# Design review: a nanobody against a Polaribacter EF-hand protein

The nanobody covers a mostly helical surface on an EF-hand domain-containing protein from Polaribacter. One side is formed by the target's N-terminus and first helix, which carries basic side chains. The other comes from a later helical stretch, where hydrophobic residues lie beside a glutamate and a lysine.

Target sequence: MGAKESILRKIRILITNQFDTPEEAFSFFDSDKDGRLKVSEIKRLLKDAEVNGFLRGIVASELLKGYDNSGDDTINWEEFKIAISELERDL

Starting nanobody: QLQLVESGGGLVQAGGSMRLSCAASGSIVVYIMGWHRQAPGKQRELVAAILEERTRYDDSVKGRFTISRDNTKNTVYLQMNSLKVEDTAVYYCARISVDGPELNYWGQGTQVTVSS

Here is the predicted structure of the unmutated complex.
Amino acid sequence: MGAKESILRKIRILITNQFDTPEEAFSFFDSDKDGRLKVSEIKRLLKDAEVNGFLRGIVASELLKGYDNSGDDTINWEEFKIAISELERDL
Amino acid sequence: QLQLVESGGGLVQAGGSMRLSCAASGSIVVYIMGWHRQAPGKQRELVAAILEERTRYDDSVKGRFTISRDNTKNTVYLQMNSLKVEDTAVYYCARISVDGPELNYWGQGTQVTVSS
């Protein structure tokens, strides 16, 4: 399992353990309620998902590169759904 | 199963440079790769990491060390410049697990000694 898949799995575990829906998780981390997760909010999500602090910046930047289709250095709700839905690598 | 073999360590004068290599027995393309170091009597510490084109450095080595990789050779490098006596340590290559260091794959380590 590569690094990206491992990170998405940790995010899914966070959502499953602490929230009823992915929408609730997104809303929780969207602190200013602008419908977008900025780098700082993504890092906070990664902290709660138990990603190592040294790695959070590199991981946040890679998530933005992969899912920030709008190019505004944020992840909106649609991009967040796409990221979470890609975790279908069961045996 | 993954094997990581470090090379390039040795003795160097303070202010000098050294390049470490880490040959992996398998693909490193989709993984976080990194270098740790352990000085005598200290805990092993992560000093540089790379994922794709993104790099991160501990503040103590920033501007002096550069991590890079060649995916076609499954090899990771650490270029160390402006070396200081406090850089003396065993340097370990790792495939870094996001779940914690107990799940990392480690090389055997290579000694770097910086003399004043």

All structures and outcomes here come from a predictive model rather than from measurement, and real binding may differ. Residues are numbered sequentially along each chain, not by an antibody scheme.

In the starting design, the binder's CDR1 meets target G2, A3 and L55. CDR2 runs along target F54, I58, S61, E62 and K65, while CDR3 reaches target S6, I7, R9 and K10. Every change is in the binder, and each step is built on the best design so far and compared with it.

## CDR2 against the later helix

Step 1 is R54N. Binder R54 lies against target I58, S61 and E62 and forms a salt bridge with E62. Predicted affinity is about the same, so arginine stays. Asparagine still touches I58 and E62, and its hydrogen bond to E62 may make up for the lost salt bridge.

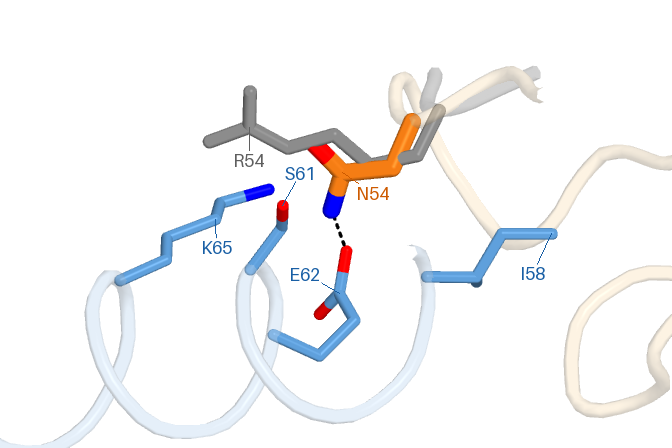
R54N beside target I58, S61, E62 and K65, with the old side chain in gray, the new one in orange and target residues in blue. Throughout, dashed lines are the polar contacts of just the one model drawn; the text follows the consensus of the predictions, so the two can differ.

Step 2, R54F, replaces the same salt-bridging arginine with an aromatic ring. The modelled interaction gets much stronger, and the change is kept. Phenylalanine covers target I58, S61, E62 and K65. Elsewhere, binder I96 takes over from I32 against target L55, and binder V98 loses contact with target I7. The ring probably gains more by burying I58 and the carbon stems of E62 and K65 than arginine does from an exposed charge pair.

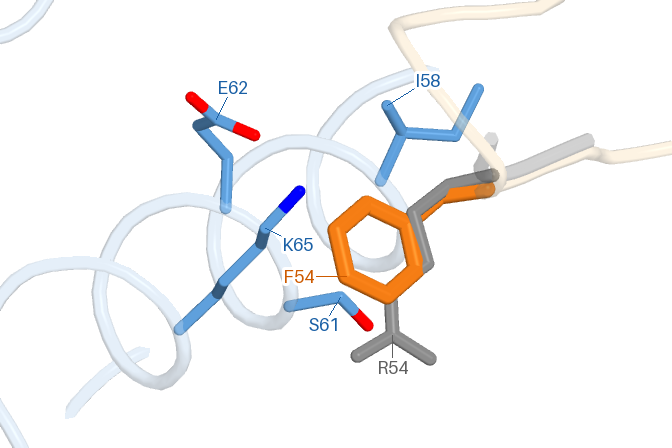
R54F with target I58, S61, E62 and K65.

## Around the first helix and target F54

Step 3 makes D99Q in CDR3, where the aspartate forms salt bridges with target R9 and K10. The variant scores below the best design so far and is set aside. Glutamine touches K10 and hydrogen-bonds to the backbone of target S6, and binder V98 regains target I7. These contacts apparently do not replace a negative charge beside basic residues.

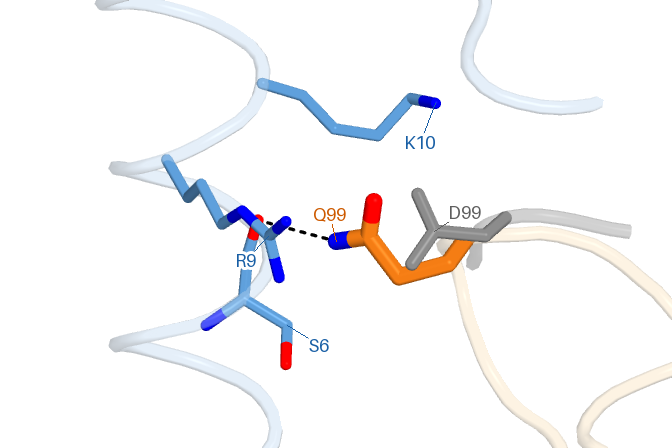
D99Q with target S6, R9 and K10.

Step 4 is R56M, at a CDR2 arginine that now rests against target F54 and I58. This is expected to hurt and is not kept. Methionine touches the same residues, so the contacts do not explain the drop. Polarity may matter, since arginine hydrogen-bonds to the backbone of target F54 in the starting design and methionine's side chain has no donor.

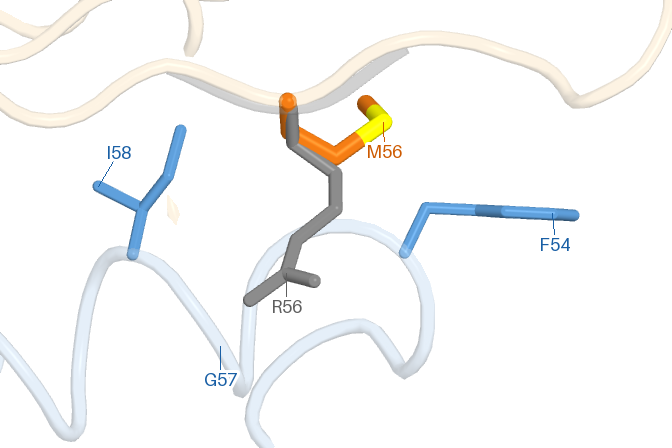
R56M near target F54, G57 and I58.

Step 5 brings V30N to CDR1. The valine touches target G2 and shares a backbone-to-backbone hydrogen bond with target A3. The change is predicted to be tolerated, with no clear gain, and valine remains. Asparagine loses the G2 contact but keeps the hydrogen bond, which suggests that the main chain matters more here than the side chain.

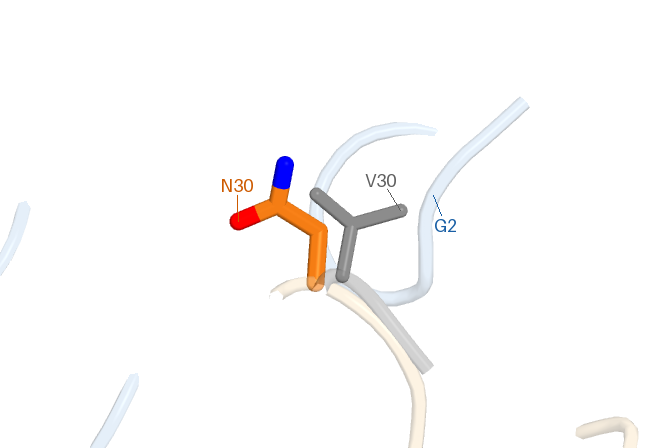
V30N next to target G2.

Step 6 combines E52D, R56L and D99N. Binder E52 pairs with target K65 while sitting near the like charge of E62, binder R56 contacts target F54 and I58, and binder D99 pairs with target R9 and K10. Together the changes are predicted to be very damaging, and none is kept. The model cannot place this variant reliably, so there are no new contacts to read. Losing the charge at position 99 may contribute, as in step 3, but the effects cannot be separated.

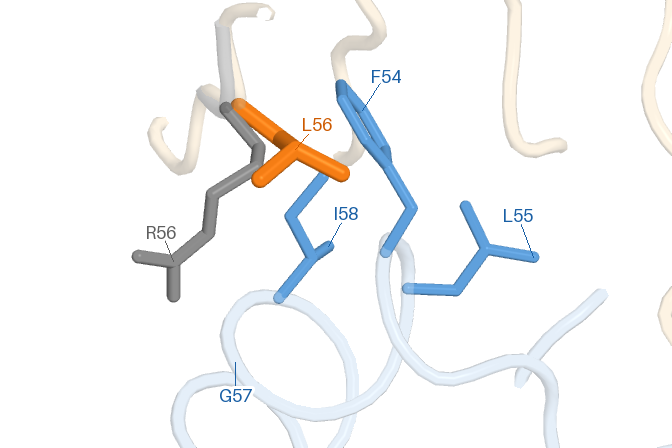
R56L near target F54, L55, G57 and I58, with the variant laid onto the earlier design's pose.

Step 7 is V98Y, at a CDR3 valine that sits against target S6 and K10. Predicted affinity is far lower, so valine stays. The modelled complex is too uncertain to interpret. A plausible cause is that tyrosine is too bulky for the space beside the first helix.

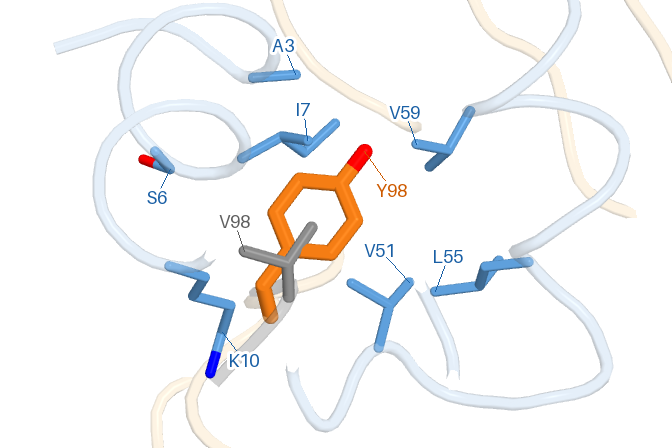
V98Y among target A3, S6, I7, K10, V51, L55 and V59.

Step 8, A49G, removes a CDR2 methyl group that only grazes target F54, L55 and I58. The modelled interaction gets weaker, and alanine is retained. Glycine stays marginally in reach of F54 and I58 but no longer of L55. The methyl may fill a small hydrophobic gap, or glycine may loosen the backbone at the base of the loop.

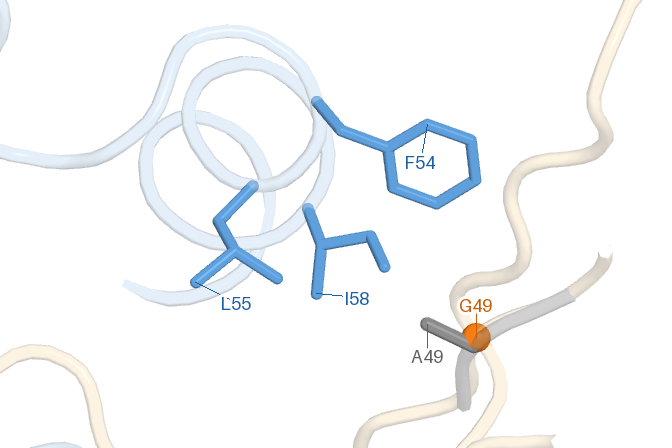
A49G with target F54, L55 and I58.

Step 9 is D58S, at a CDR2 aspartate in only slight contact with target F54. It scores about level with the best design so far and is not carried forward. Serine is just as peripheral, which probably explains why removing the charge matters so little.

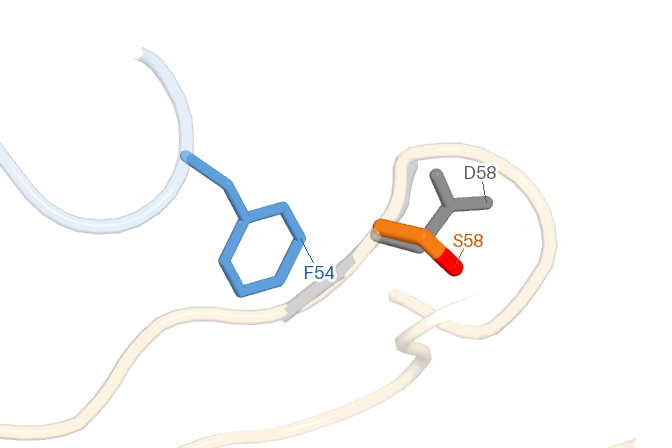
D58S beside target F54.

## CDR2 from target F54 to K65

Step 10 applies F54D to the binder's ring, which spans target I58, S61, E62 and K65. The change is expected to hurt, and phenylalanine stays. Aspartate hydrogen-bonds to S61 and forms a salt bridge with K65, but it gives up I58 and brings a negative charge close to E62. Binder E52 also loses its own bridge to K65. The likely net result is less hydrophobic burial and more repulsion, with one charge pair merely replacing another.

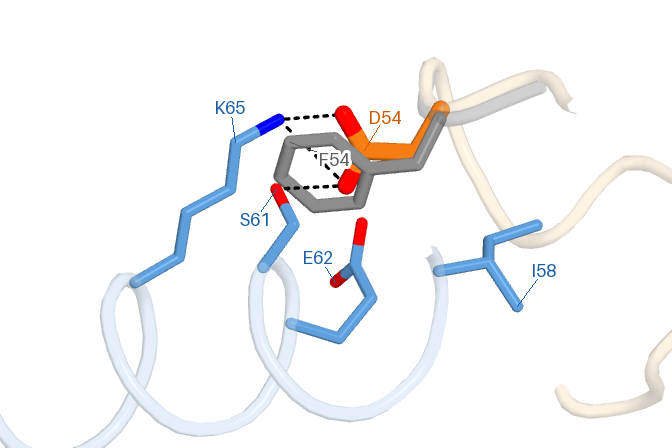
Binder F54D with target I58, S61, E62 and K65.

Step 11, R56S, shortens the arginine lying against target F54 and I58. Predicted affinity is higher, making this the best design so far. Serine touches target F54 and hydrogen-bonds to its backbone, and binder A49 now makes fuller contact with that residue. A short polar side chain seems to let CDR2 settle closer while satisfying the backbone, which the longer, nonpolar methionine of step 4 does not do.

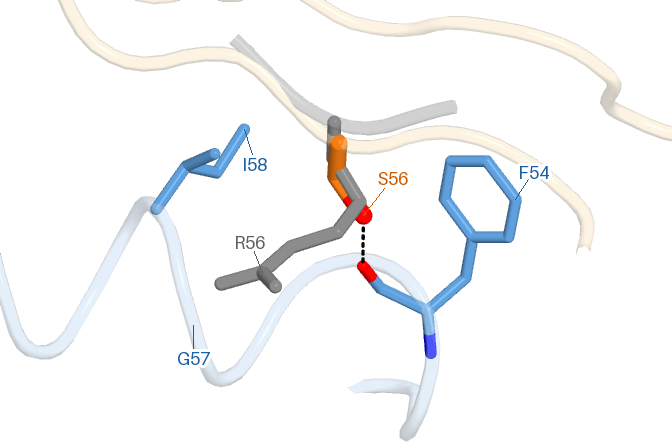
R56S near target F54, G57 and I58.

## CDR3 and CDR2 across both helices

Step 12 repeats D99Q with binder S56 in place, where the aspartate's salt bridge is to target K10 alone. The modelled interaction gets weaker, and the change is dropped. As before, glutamine touches K10 and bonds to the backbone of target S6, while binder V98 picks up target I7. The same result in both backgrounds supports the inference that the charge is useful.

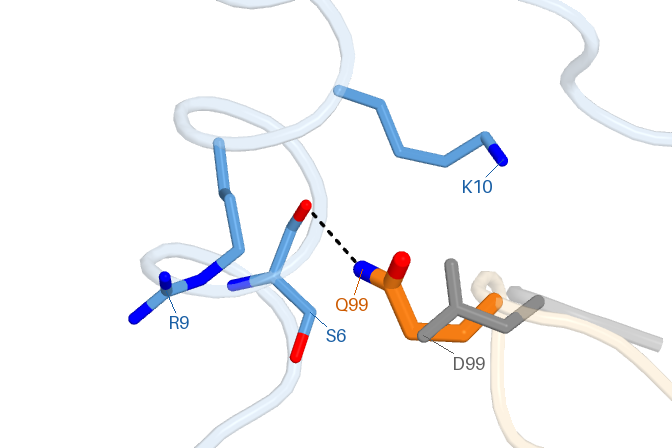
D99Q beside target S6, R9 and K10.

Step 13 is F54N, putting a neutral amide in place of the binder ring that covers target I58, S61, E62 and K65. This variant scores below the best design so far and is not kept. Asparagine touches I58 and S61 and hydrogen-bonds to E62 but does not reach K65, and binder V98 again gains target I7. Taken with the arginine and aspartate variants, this suggests that broad nonpolar coverage suits the site better than individual polar bonds.

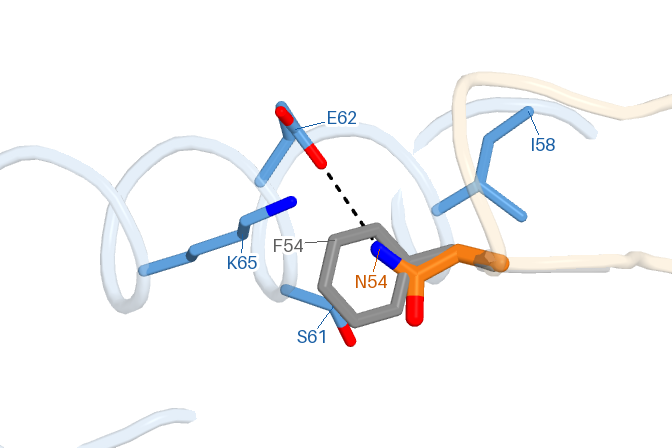
Binder F54N with target I58, S61, E62 and K65.

Step 14 joins D58Y, V98Q and D99Y. Binder D58 skims target F54, binder V98 contacts target S6 and K10, and binder D99 pairs with K10. Predicted affinity is much lower, and all three changes are discarded. No dependable arrangement of the complex emerges. CDR3 loses both a hydrophobic side chain and the charge facing K10, a plausible cause, though no single change can be blamed.

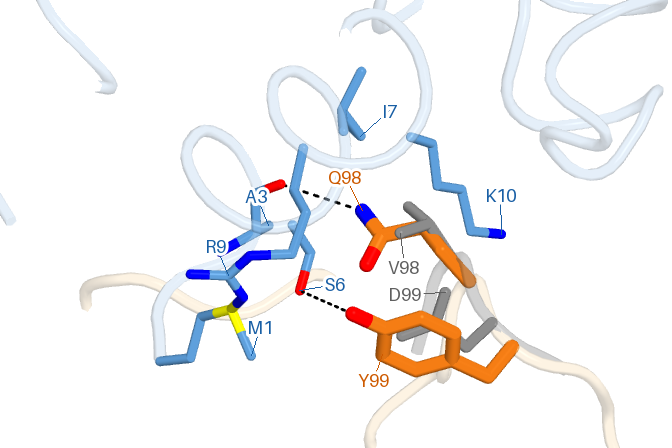
V98Q and D99Y with target M1, A3, S6, I7, R9 and K10.

Step 15 is E52Y. This CDR2 glutamate touches the like-charged target E62 and forms a salt bridge with target K65. The change is predicted to be damaging, so glutamate remains. Tyrosine keeps the E62 contact without the repulsion but loses the bridge to K65. That attraction appears to be worth more than the repulsion costs.

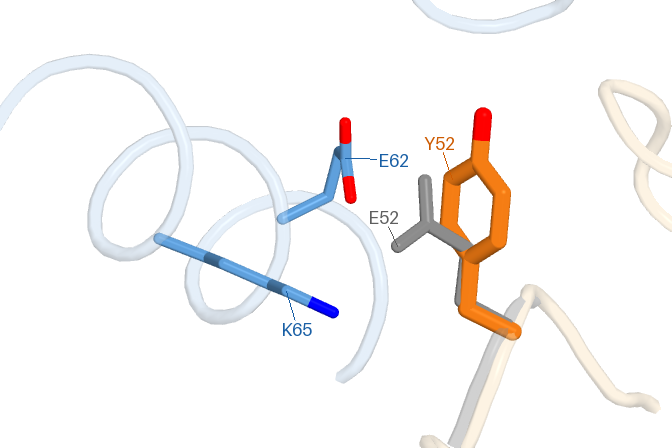
E52Y with target E62 and K65.

Step 16 combines S56N, Y57I and V98L. Binder S56 touches target F54 and bonds to its backbone, binder Y57 only brushes that residue, and binder V98 meets target S6 and K10. The set is predicted to be advantageous and is kept. Asparagine preserves the backbone bond and adds contact with target I58, while isoleucine stays peripheral. Leucine touches target S6, I7 and K10, with a backbone hydrogen bond to K10.

Elsewhere, binder E52 now also lies against target K65, while binder V30 loses target G2 and binder I96 loses target L55. A closer fit at position 56, position 98 or both may explain the gain, but no variant isolates any of these changes.

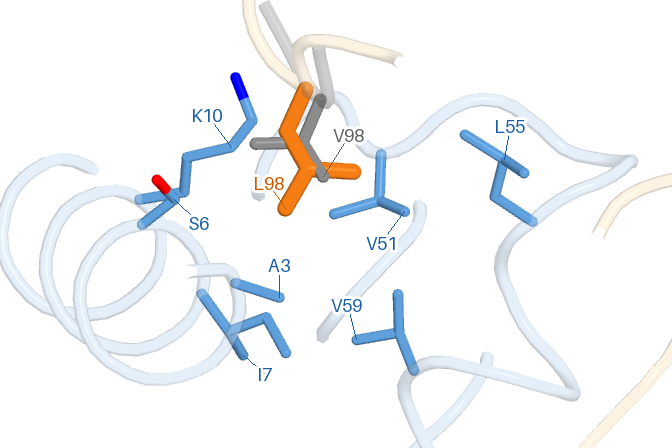
V98L among target A3, S6, I7, K10, V51, L55 and V59.

## The whole interface

The best design overall comes from step 16 and differs from the start by R54F, R56N, Y57I and V98L. It scores far above the starting design, and its interface is predicted with confidence.

Final nanobody: QLQLVESGGGLVQAGGSMRLSCAASGSIVVYIMGWHRQAPGKQRELVAAILEEFTNIDDSVKGRFTISRDNTKNTVYLQMNSLKVEDTAVYYCARISLDGPELNYWGQGTQVTVSS

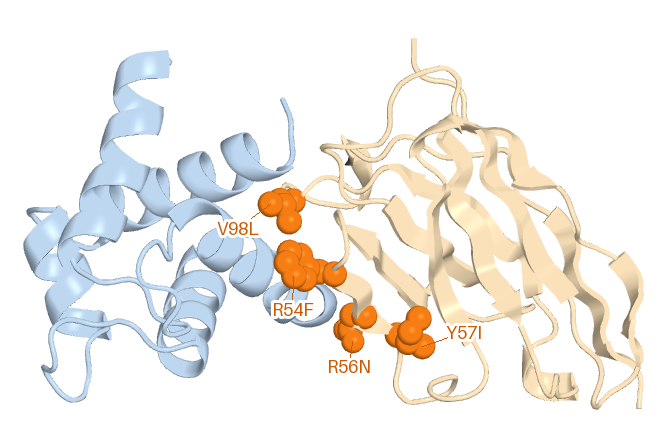
The final complex, with the target in pale blue, the binder in pale orange and the side chains that differ from the start as orange spheres.

The predictions favor a binder with hydrophobic contacts on both helices and acidic side chains facing the target's basic residues. The clearest preference is for phenylalanine at binder position 54, covering target I58, S61, E62 and K65. Position 56 favors a short polar residue that can bond to the backbone of target F54: serine is expected to help on its own, while asparagine is supported only in combination. Position 98 suits a modest aliphatic side chain against the first helix, either valine or, again in combination, leucine.

They also favor keeping binder D99 opposite target R9 and K10, binder E52 opposite target K65, and binder A49 beside target F54. Binder positions 30 and 58 look more permissive, on the evidence of one isolated change each. The changes to avoid are polar or charged replacements for the ring at 54, methionine at 56, tyrosine at 98, glycine at 49, and loss of the negative charge at 52 or 99.